User: The target is the archaeal cobalamin import ATP-binding protein BtuD: MKIDVMNLVHNYSTYKVLKDVSFSVDSGEVVSLLGPNGCGKSTTIKIISSLFKPVSGKIKIDGRSIDEIDPVDRAKLIGYVPQYFTYSSYTTVLETVLIGRTPYMSWSVSEEDLAAVDYALRSMNISDLAERQINELSGGQRQRVFIARAIAQKPVFYLFDEPTSSLDLRHQIDTLTTMRDIIHRDNSGMIVALHDLNLALRYTDKVLILSNGEVYDFGKPEDVLTPKAIFDVYGVNAEIIENEKGRFVLAYE
The starting design is a 64-residue minibinder: ENPLVKEQRELLKTANKDNVNSALIQTSFLFQMVVDEGASEETKEEAEKVYREMIKLFFELRGQ

Modelled complex:
């Protein structure tokens, strides 16, 4: 299954935040969105999630316009994980994750629904929190709950808006590797907005570099994350270092 | 009143056992839109309240 993002244009008031953004994502792939703050990463994710309506352009999933898919069926295809989660404070963890099953539920909660919830809770190591209310959790614990809700939803594509920005290094790596393993196992896809070039280089299959509302380059991390690209987009010098653990970006003045 | 919150209330008002899955999905979507457009804290709190009421109704209709 494939998402085609076609010629997106979007404005905030008079400021053109996306000028002509096109790219595609296949199921089985992790695609990262990179670029300086304000370059359009979050806006792109929100448009694909149908949270924002673009000024022009189209989103198609296997040739079908996302605007033609009703919300219940769209929820079987796309799972959105926002950057901030704090607004459902009195629901338990179990109830929150079970909401991910909404597109599939009939008149009552099935054994399949309970199995999907259990799997999601275990995948994020939060089974022991199941009876806790969301407002009793740390920010990091709440994030894991909302990722688990998306896992229980079993979408074909996950959309993450900066999921690592508030996490320490250990949790950043754990989140990306957990999701990559799920993507691989289920042959689902993922679009993730990241700030860290090294997380994108090591943990994603393709990189979309955005600069000033435009696509700078799109492709494999080793082909796209070059010293020239990093200088052109971020205005910093860089060296690509390779050892037995892989490739790394060393940025410097 | 914020138009997105007004739409949430109509979904809650007309929700029933036949449509509550769609109503919850749409109410959740509207809540996220209120947050993302940068509405006032008062409006975001109201949108969250309606969403929480829809969750409660969803479990009453499905969790029996």
């Amino acid at each position: 299954m494939k998402i085609d993002v076609m010629n997106l244009v979007h404005n905030y008031s008079t400021y053109k935040v996306l000028k002509d953004v096109s790219f595609s994502v296949d199921s089985g792939e992790v695609v990262s969105l990179l670029g300086p703050n304000g370059c359009g990463k979050s806006t792109t994710i929100k448009i694909i999630s149908s949270l924002f309506k673009p000024v022009s352009g189209k989103i198609k999933i296997d040739g079908r316009s996302i605007d033609e898919i009703d919300p219940v069926d769209r929820a079987k295809l796309i799972g959105y994980v926002p950057q901030y989660f704090t607004y459902s404070s009195y629901t338990t963890v179990l109830e929150t994750v079970l909401i991910g099953r909404t597109p599939y539920m009939s008149w009552s909660v099935s054994e399949e629904d309970l199995a999907a919830v259990d799997y999601a809770l275990r995948s994020m190591n939060i089974s022991d929190l199941a009876e806790r209310q969301i407002n009793e959790l740390s920010g990091g614990q709440r994030q894991r709950v909302f990722i688990a809700r998306a896992i229980a939803q079993k979408p074909v594509f996950y959309l993450f808006d900066e999921p690592t920005s508030s996490l320490d290094l250990r949790h950043q790596i754990d989140t990306l590797t957990t999701m990559r393993d799920i993507i691989h196992r289920d042959n689902s896809g993922m679009i993730v907005a990241l700030h860290d070039l090294n997380l994108a280089l090591r943990y994603t299959d393709k990189v979309l570099i955005l600069s000033n509302g435009e696509v700078y380059d799109f492709g494999k991390p080793e082909d796209v994350l070059t010293p020239k690209a990093i200088f052109d987009v971020y205005g910093v010098n860089a060296e690509i270092i390779e050892n037995e653990k892989g490739r790394f970006v060393l940025a410097y003045e | 009143e914020n138009p997105l919150v007004k739409e949430q209330r109509e979904l809650l008002k007309t929700a029933n056992k036949d449509n509550v899955n769609s109503a919850l999905i749409q109410t959740s979507f509207l809540f996220q839109m209120v947050v993302d457009e940068g509405a006032s804290e008062e409006t975001k709190e109201e949108a969250e309240k309606v969403y929480r009421e829809m969750i409660k109704l969803f479990f009453e209709l499905r969790g029996q």
Where does it sit?

Expert: Its second and third helices cover a site that includes target Lys46, Leu51, Ile99, Thr102 and Arg149, and the target loops around Tyr87 and Met105. All structures and binding effects here are computed, not measured. Each candidate is compared with the parent sequence, meaning the best design so far.

User: Evaluate S28E: better binder, worse binder, or equivalent?

Expert: A better binder, by prediction. Binder Ser28 has no lasting contact with the target, whereas Glu28 forms a salt bridge with target Arg149. The longer, negative side chain probably helps by reaching that positive charge. Binder Glu48 and Tyr51 also pick up contacts with target Thr86, while a few others lapse. S28E is carried forward.

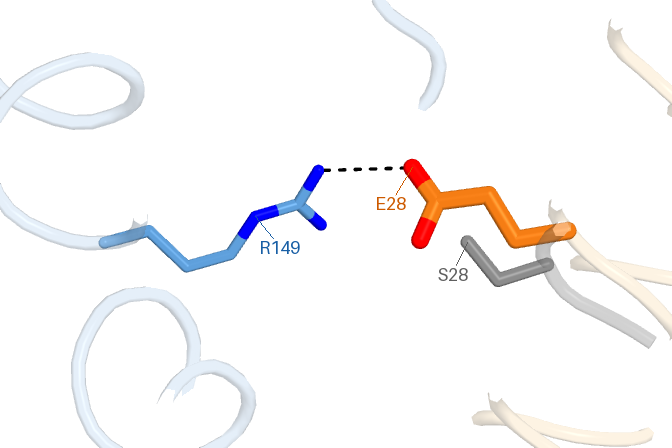
S28E beside target Arg149, with the old side chain gray, the new one orange and the target blue. Dashes in these pictures mark polar contacts in a single prediction; the description keeps to bonds found in a majority of the models.

User: Where does F29Q stand relative to the parent sequence?

Expert: Ahead in predicted binding. Binder Phe29 rests against target Ser50 and Leu51, and Gln29 keeps only Leu51, while binder Leu24 gains contact with target Thr102. A flexible polar side chain may fit here more easily than a ring, though the contacts give no clear reason. F29Q joins the parent sequence.

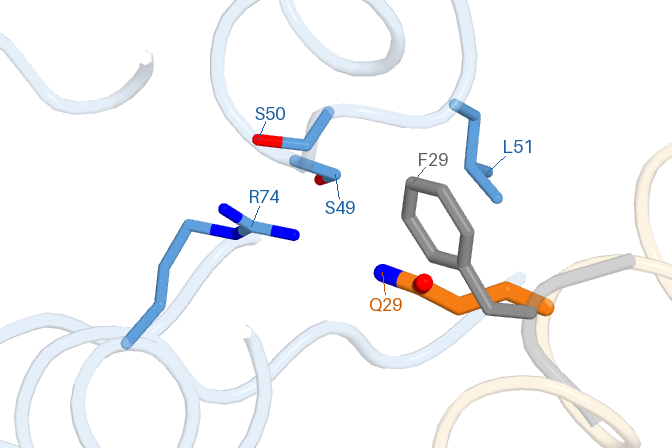
F29Q with target Ser49, Ser50, Leu51 and Arg74.

User: By your best estimate, does K17R strengthen, weaken or preserve binding?

Expert: Preserves it, by this estimate. Binder Lys17 and its replacement both lie against target Trp107, and either long, positive side chain can suit an aromatic face. The parent sequence keeps lysine.

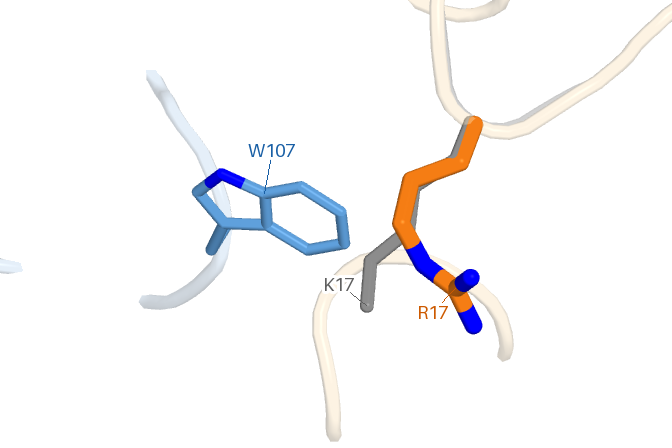
K17R with target Trp107.

User: Should N21A be considered a gain-of-binding change?

Expert: No, it is predicted to lose binding. Binder Asn21 sits against target Thr102 and hydrogen-bonds to the backbone of Thr102 and Met105. Alanine only grazes target Val72 and Thr102, and its methyl group cannot form those bonds, which likely explains the loss.

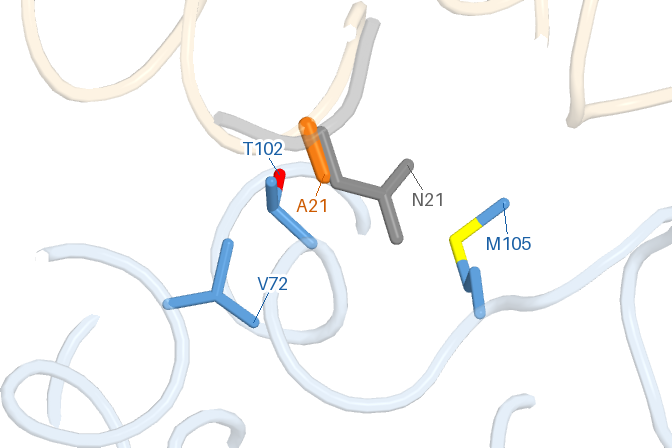
N21A with target Val72, Thr102 and Met105.

User: Does N21T compromise binding relative to the parent sequence?

Expert: Yes, severely in the prediction. Binder Thr21 touches target Val72 but lacks asparagine's bonds to the target backbone, and binder Ile25 loses target Thr102 and Pro103. Threonine is polar, yet its short, branched shape may misplace the hydroxyl and disturb nearby packing.

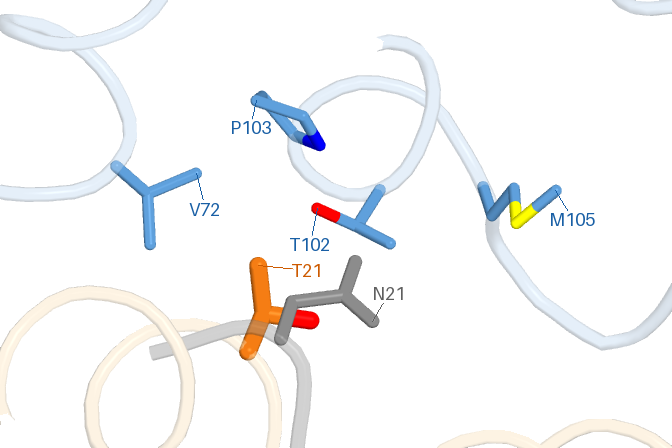
N21T with target Val72, Thr102, Pro103 and Met105.

User: Evaluate F58V: better, worse, or equivalent?

Expert: A far worse binder, as modelled. The ring of binder Phe58 lies against target Thr102 and Met105, while valine finds no stable partner. Binder Phe59 also loses target Ile99, and binder Arg62 its bond to the backbone of target Ser106, suggesting that the ring's bulk seats this whole patch.

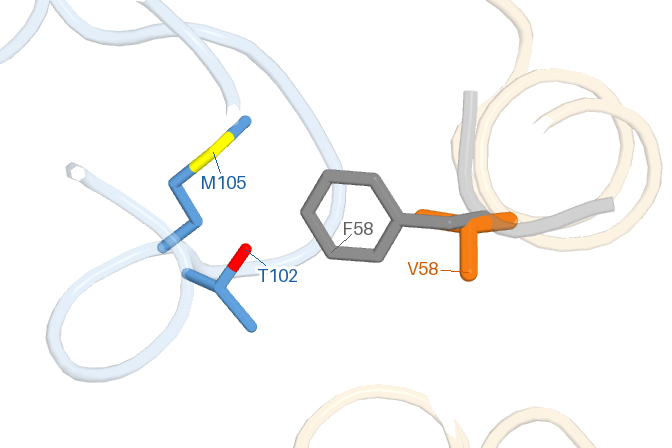
F58V with target Thr102 and Met105.

User: Where does the E48Q candidate stand?

Expert: Level with the parent sequence in predicted binding. Binder Glu48 only brushes target Tyr87 in this parent, and Gln48 leans on target Thr86. The negative charge seems dispensable here, but removing it brings no advantage, so glutamate stays.

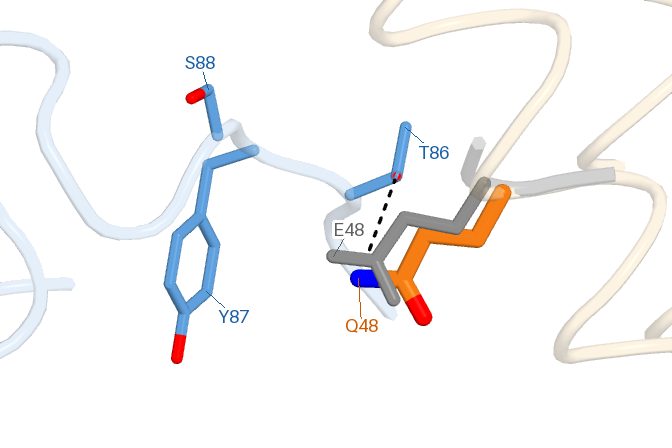
E48Q with target Thr86, Tyr87 and Ser88.

User: Would you expect S22L to strengthen, weaken or preserve binding?

Expert: It is expected to preserve it. Binder Ser22 hardly reaches target Val72, whereas leucine settles against both Pro71 and Val72. However, binder Ile25 and Gln26 lose target Pro71, so the new hydrophobic contact may merely replace existing ones. Serine stays.

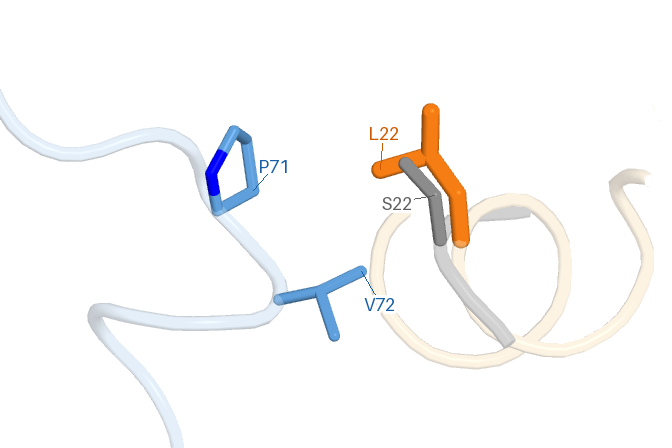
S22L with target Pro71 and Val72.

User: Does F31H count as a gain-of-binding change?

Expert: No, the computed effect is neutral. Histidine meets target Thr86 as binder Phe31 does, so a more polar ring appears adequate. Binder Gln32 and Val35 gain contact with that threonine, while binder Ile25 loses target Pro71 and Pro103. The change is not kept.

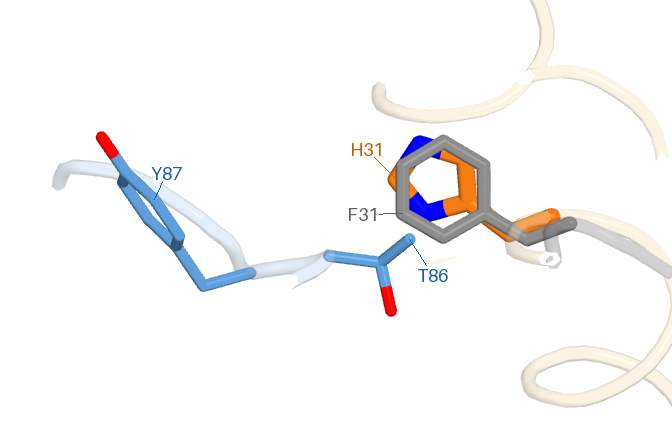
F31H with target Thr86 and Tyr87.

User: Does N21L compromise binding?

Expert: Yes, the predicted loss is large. This candidate has no reliable modelled placement, so its contacts cannot be described. Leucine is close to asparagine in size but has no amide, and losing the bonds from binder Asn21 to the target backbone is a plausible cause.

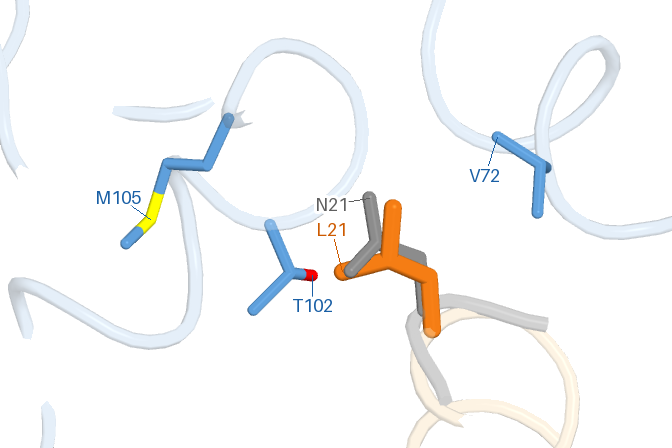
N21L with target Val72, Thr102 and Met105.

User: Evaluate L24Y: better binder, worse binder, or equivalent?

Expert: Much worse, by prediction. Binder Leu24 touches target Thr102, and tyrosine touches Ile99 as well. These contacts do not explain the drop. The larger ring may crowd the interface or bury its hydroxyl without a partner.

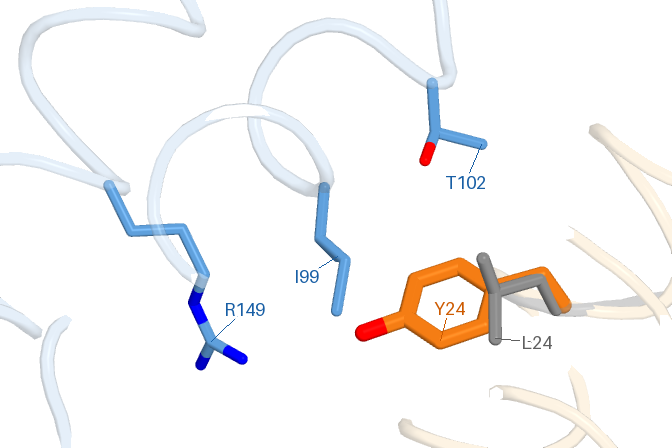
L24Y with target Ile99, Thr102 and Arg149.

User: Where does F59R stand against the parent sequence?

Expert: Level, as computed. Binder Phe59 nestles against target Glu95, Leu98 and Ile99. Arginine keeps only Glu95 and forms a salt bridge with it, while binder Tyr51 loses its hydrogen bond to target Arg149. The charge pair may roughly repay what is lost. Phenylalanine stays.

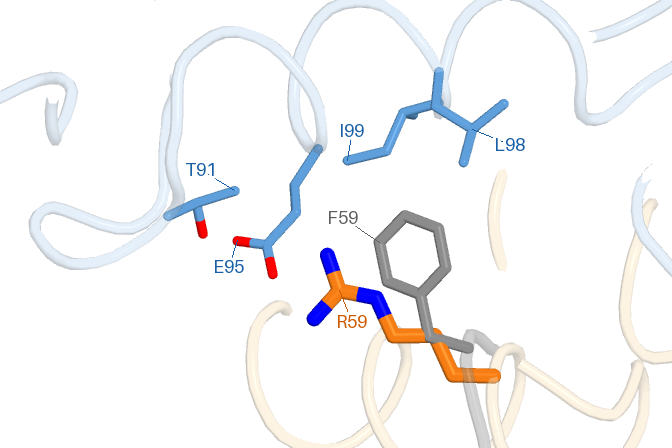
F59R with target Thr91, Glu95, Leu98 and Ile99.

User: What is your estimate for R52H: does it strengthen, weaken or preserve binding?

Expert: Strengthens, by this estimate. Binder Arg52 simply rests against target Ser88, and histidine adds a hydrogen bond to it. Nearby, target Thr86 gains a hydrogen bond with binder Glu28 and contacts with binder Gln32 and Val35. The compact ring may let this target loop fit more closely, despite some lost contact at target Thr102 and Pro103. R52H is carried forward.

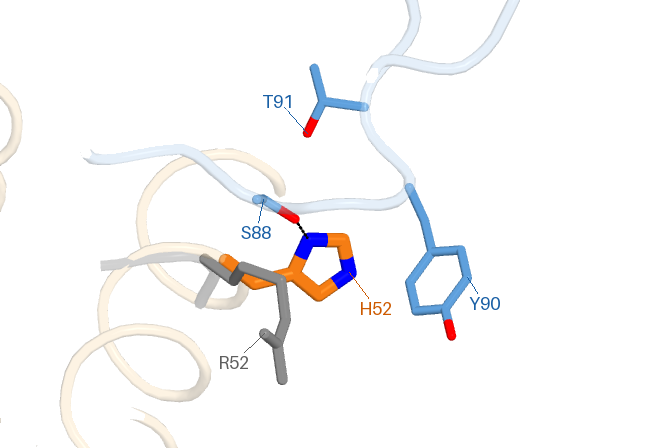
R52H with target Ser88, Tyr90 and Thr91.

User: Should M33Q be considered a gain-of-binding change?

Expert: No, predicted binding is about the same. Binder Met33 lies against target Leu51, whereas glutamine hydrogen-bonds to that residue's backbone. Trading a hydrophobic contact for a polar one seems an even exchange, and methionine stays.

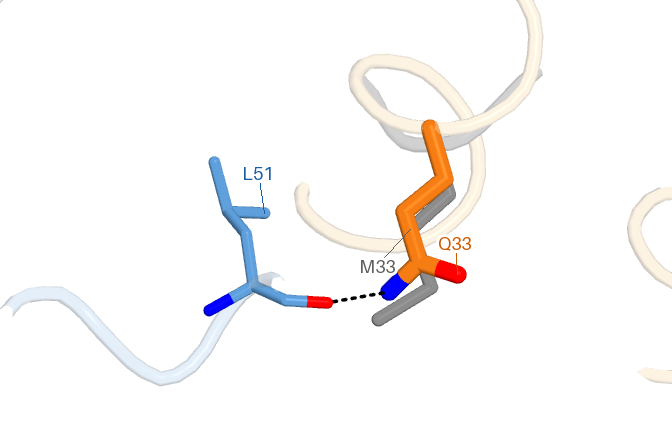
M33Q with target Leu51.

User: Does L61W compromise binding?

Expert: No, it is predicted to match the parent sequence. Binder Leu61 and its replacement both just skim target Trp107, so the extra bulk apparently goes unused. Binder Arg62 gains a backbone hydrogen bond with target Val109, while binder Asp36 loses packing against target Lys46. Leucine stays.

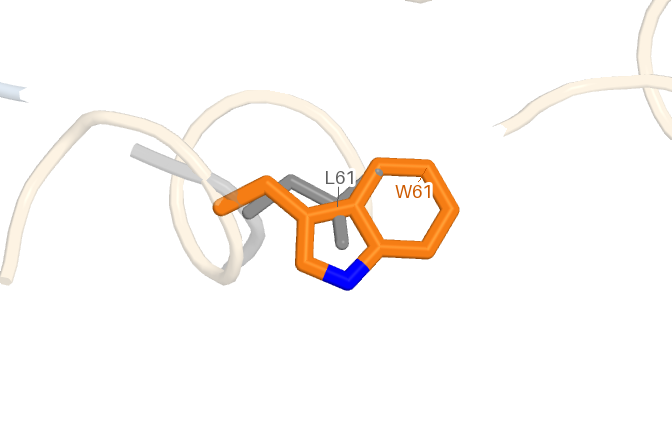
L61W, with no target residue near enough to draw.

User: Evaluate N21S: better, worse, or equivalent?

Expert: A worse binder, as modelled. Serine keeps the bond that binder Asn21 makes to the backbone of target Thr102 but loses the one to Met105, probably because it is too short to span both. Binder Glu28 also loses its bond to target Thr86.

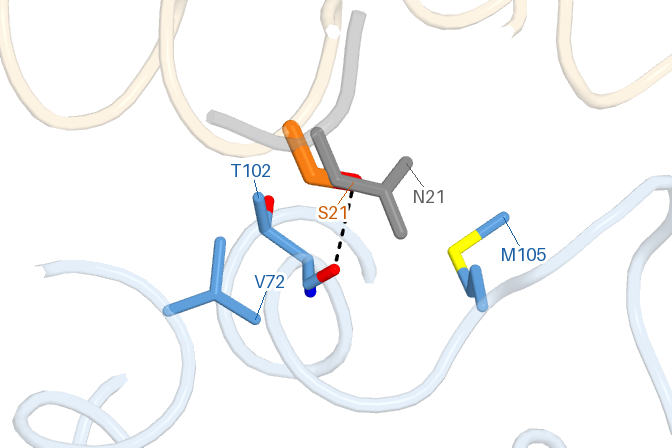
N21S with target Val72, Thr102 and Met105.

User: Where does F31T stand relative to the parent sequence?

Expert: Behind in predicted binding. Threonine still touches target Thr86, as binder Phe31 does, but binder Glu28, Gln32 and Val35 all lose their contacts with it. Since histidine is tolerated in an earlier parent, a ring here may help support the neighbouring contacts.

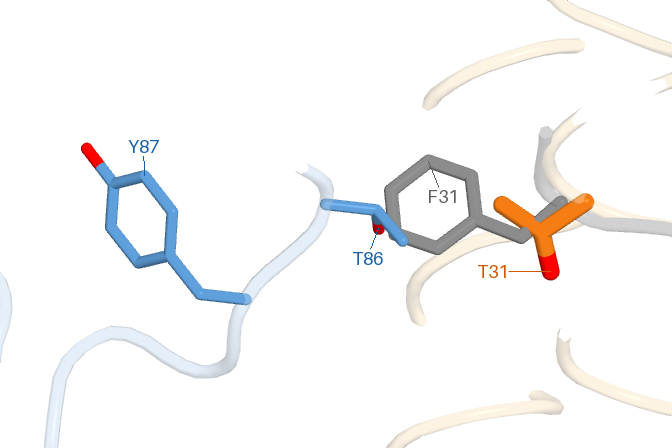
F31T with target Thr86 and Tyr87.

User: Which design is best overall?

Expert: The one carrying S28E+F29Q+R52H: ENPLVKEQRELLKTANKDNVNSALIQTEQLFQMVVDEGASEETKEEAEKVYHEMIKLFFELRGQ
It is predicted to bind far better than the starting design, and its interface is modelled with confidence.

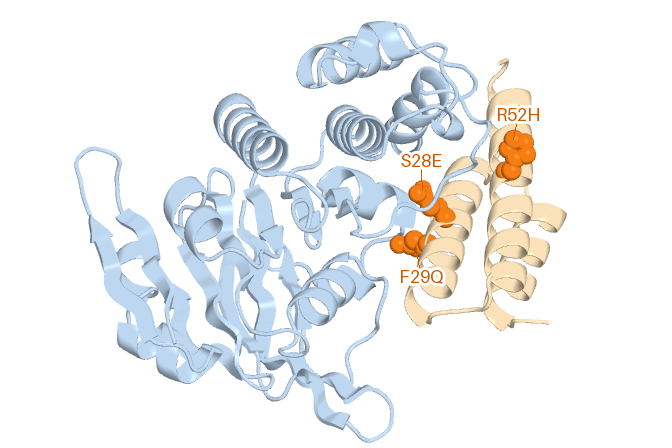
The whole final complex, with the target pale blue, the binder pale orange and the side chains of S28E+F29Q+R52H as orange spheres.

User: What does this target want from a binder?

Expert: The predictions favor a close fit around target Thr102 and Met105, with binder Asn21 bonding to their backbone and the large ring of binder Phe58 lying against them. They also favor a negative Glu28 on the binder facing target Arg149, a hydrogen-bonding histidine at binder position 52 facing target Ser88, glutamine over phenylalanine at binder position 29, and a ring at binder position 31 beside target Thr86.

Binder Ile25 and Ile55 add hydrophobic contact, Gln32 bonds to the target backbone, and binder Asp36 pairs with target Lys46, though no candidate tests these positions. Binder positions 17, 22, 33, 48, 59 and 61 accept the replacements tried without a predicted gain, so a new contact alone is no sure improvement.

The predictions argue against alanine, serine and especially threonine or leucine at binder position 21, against enlarging position 24 to tyrosine, and against swapping the rings at positions 31 and 58 for small, branched side chains.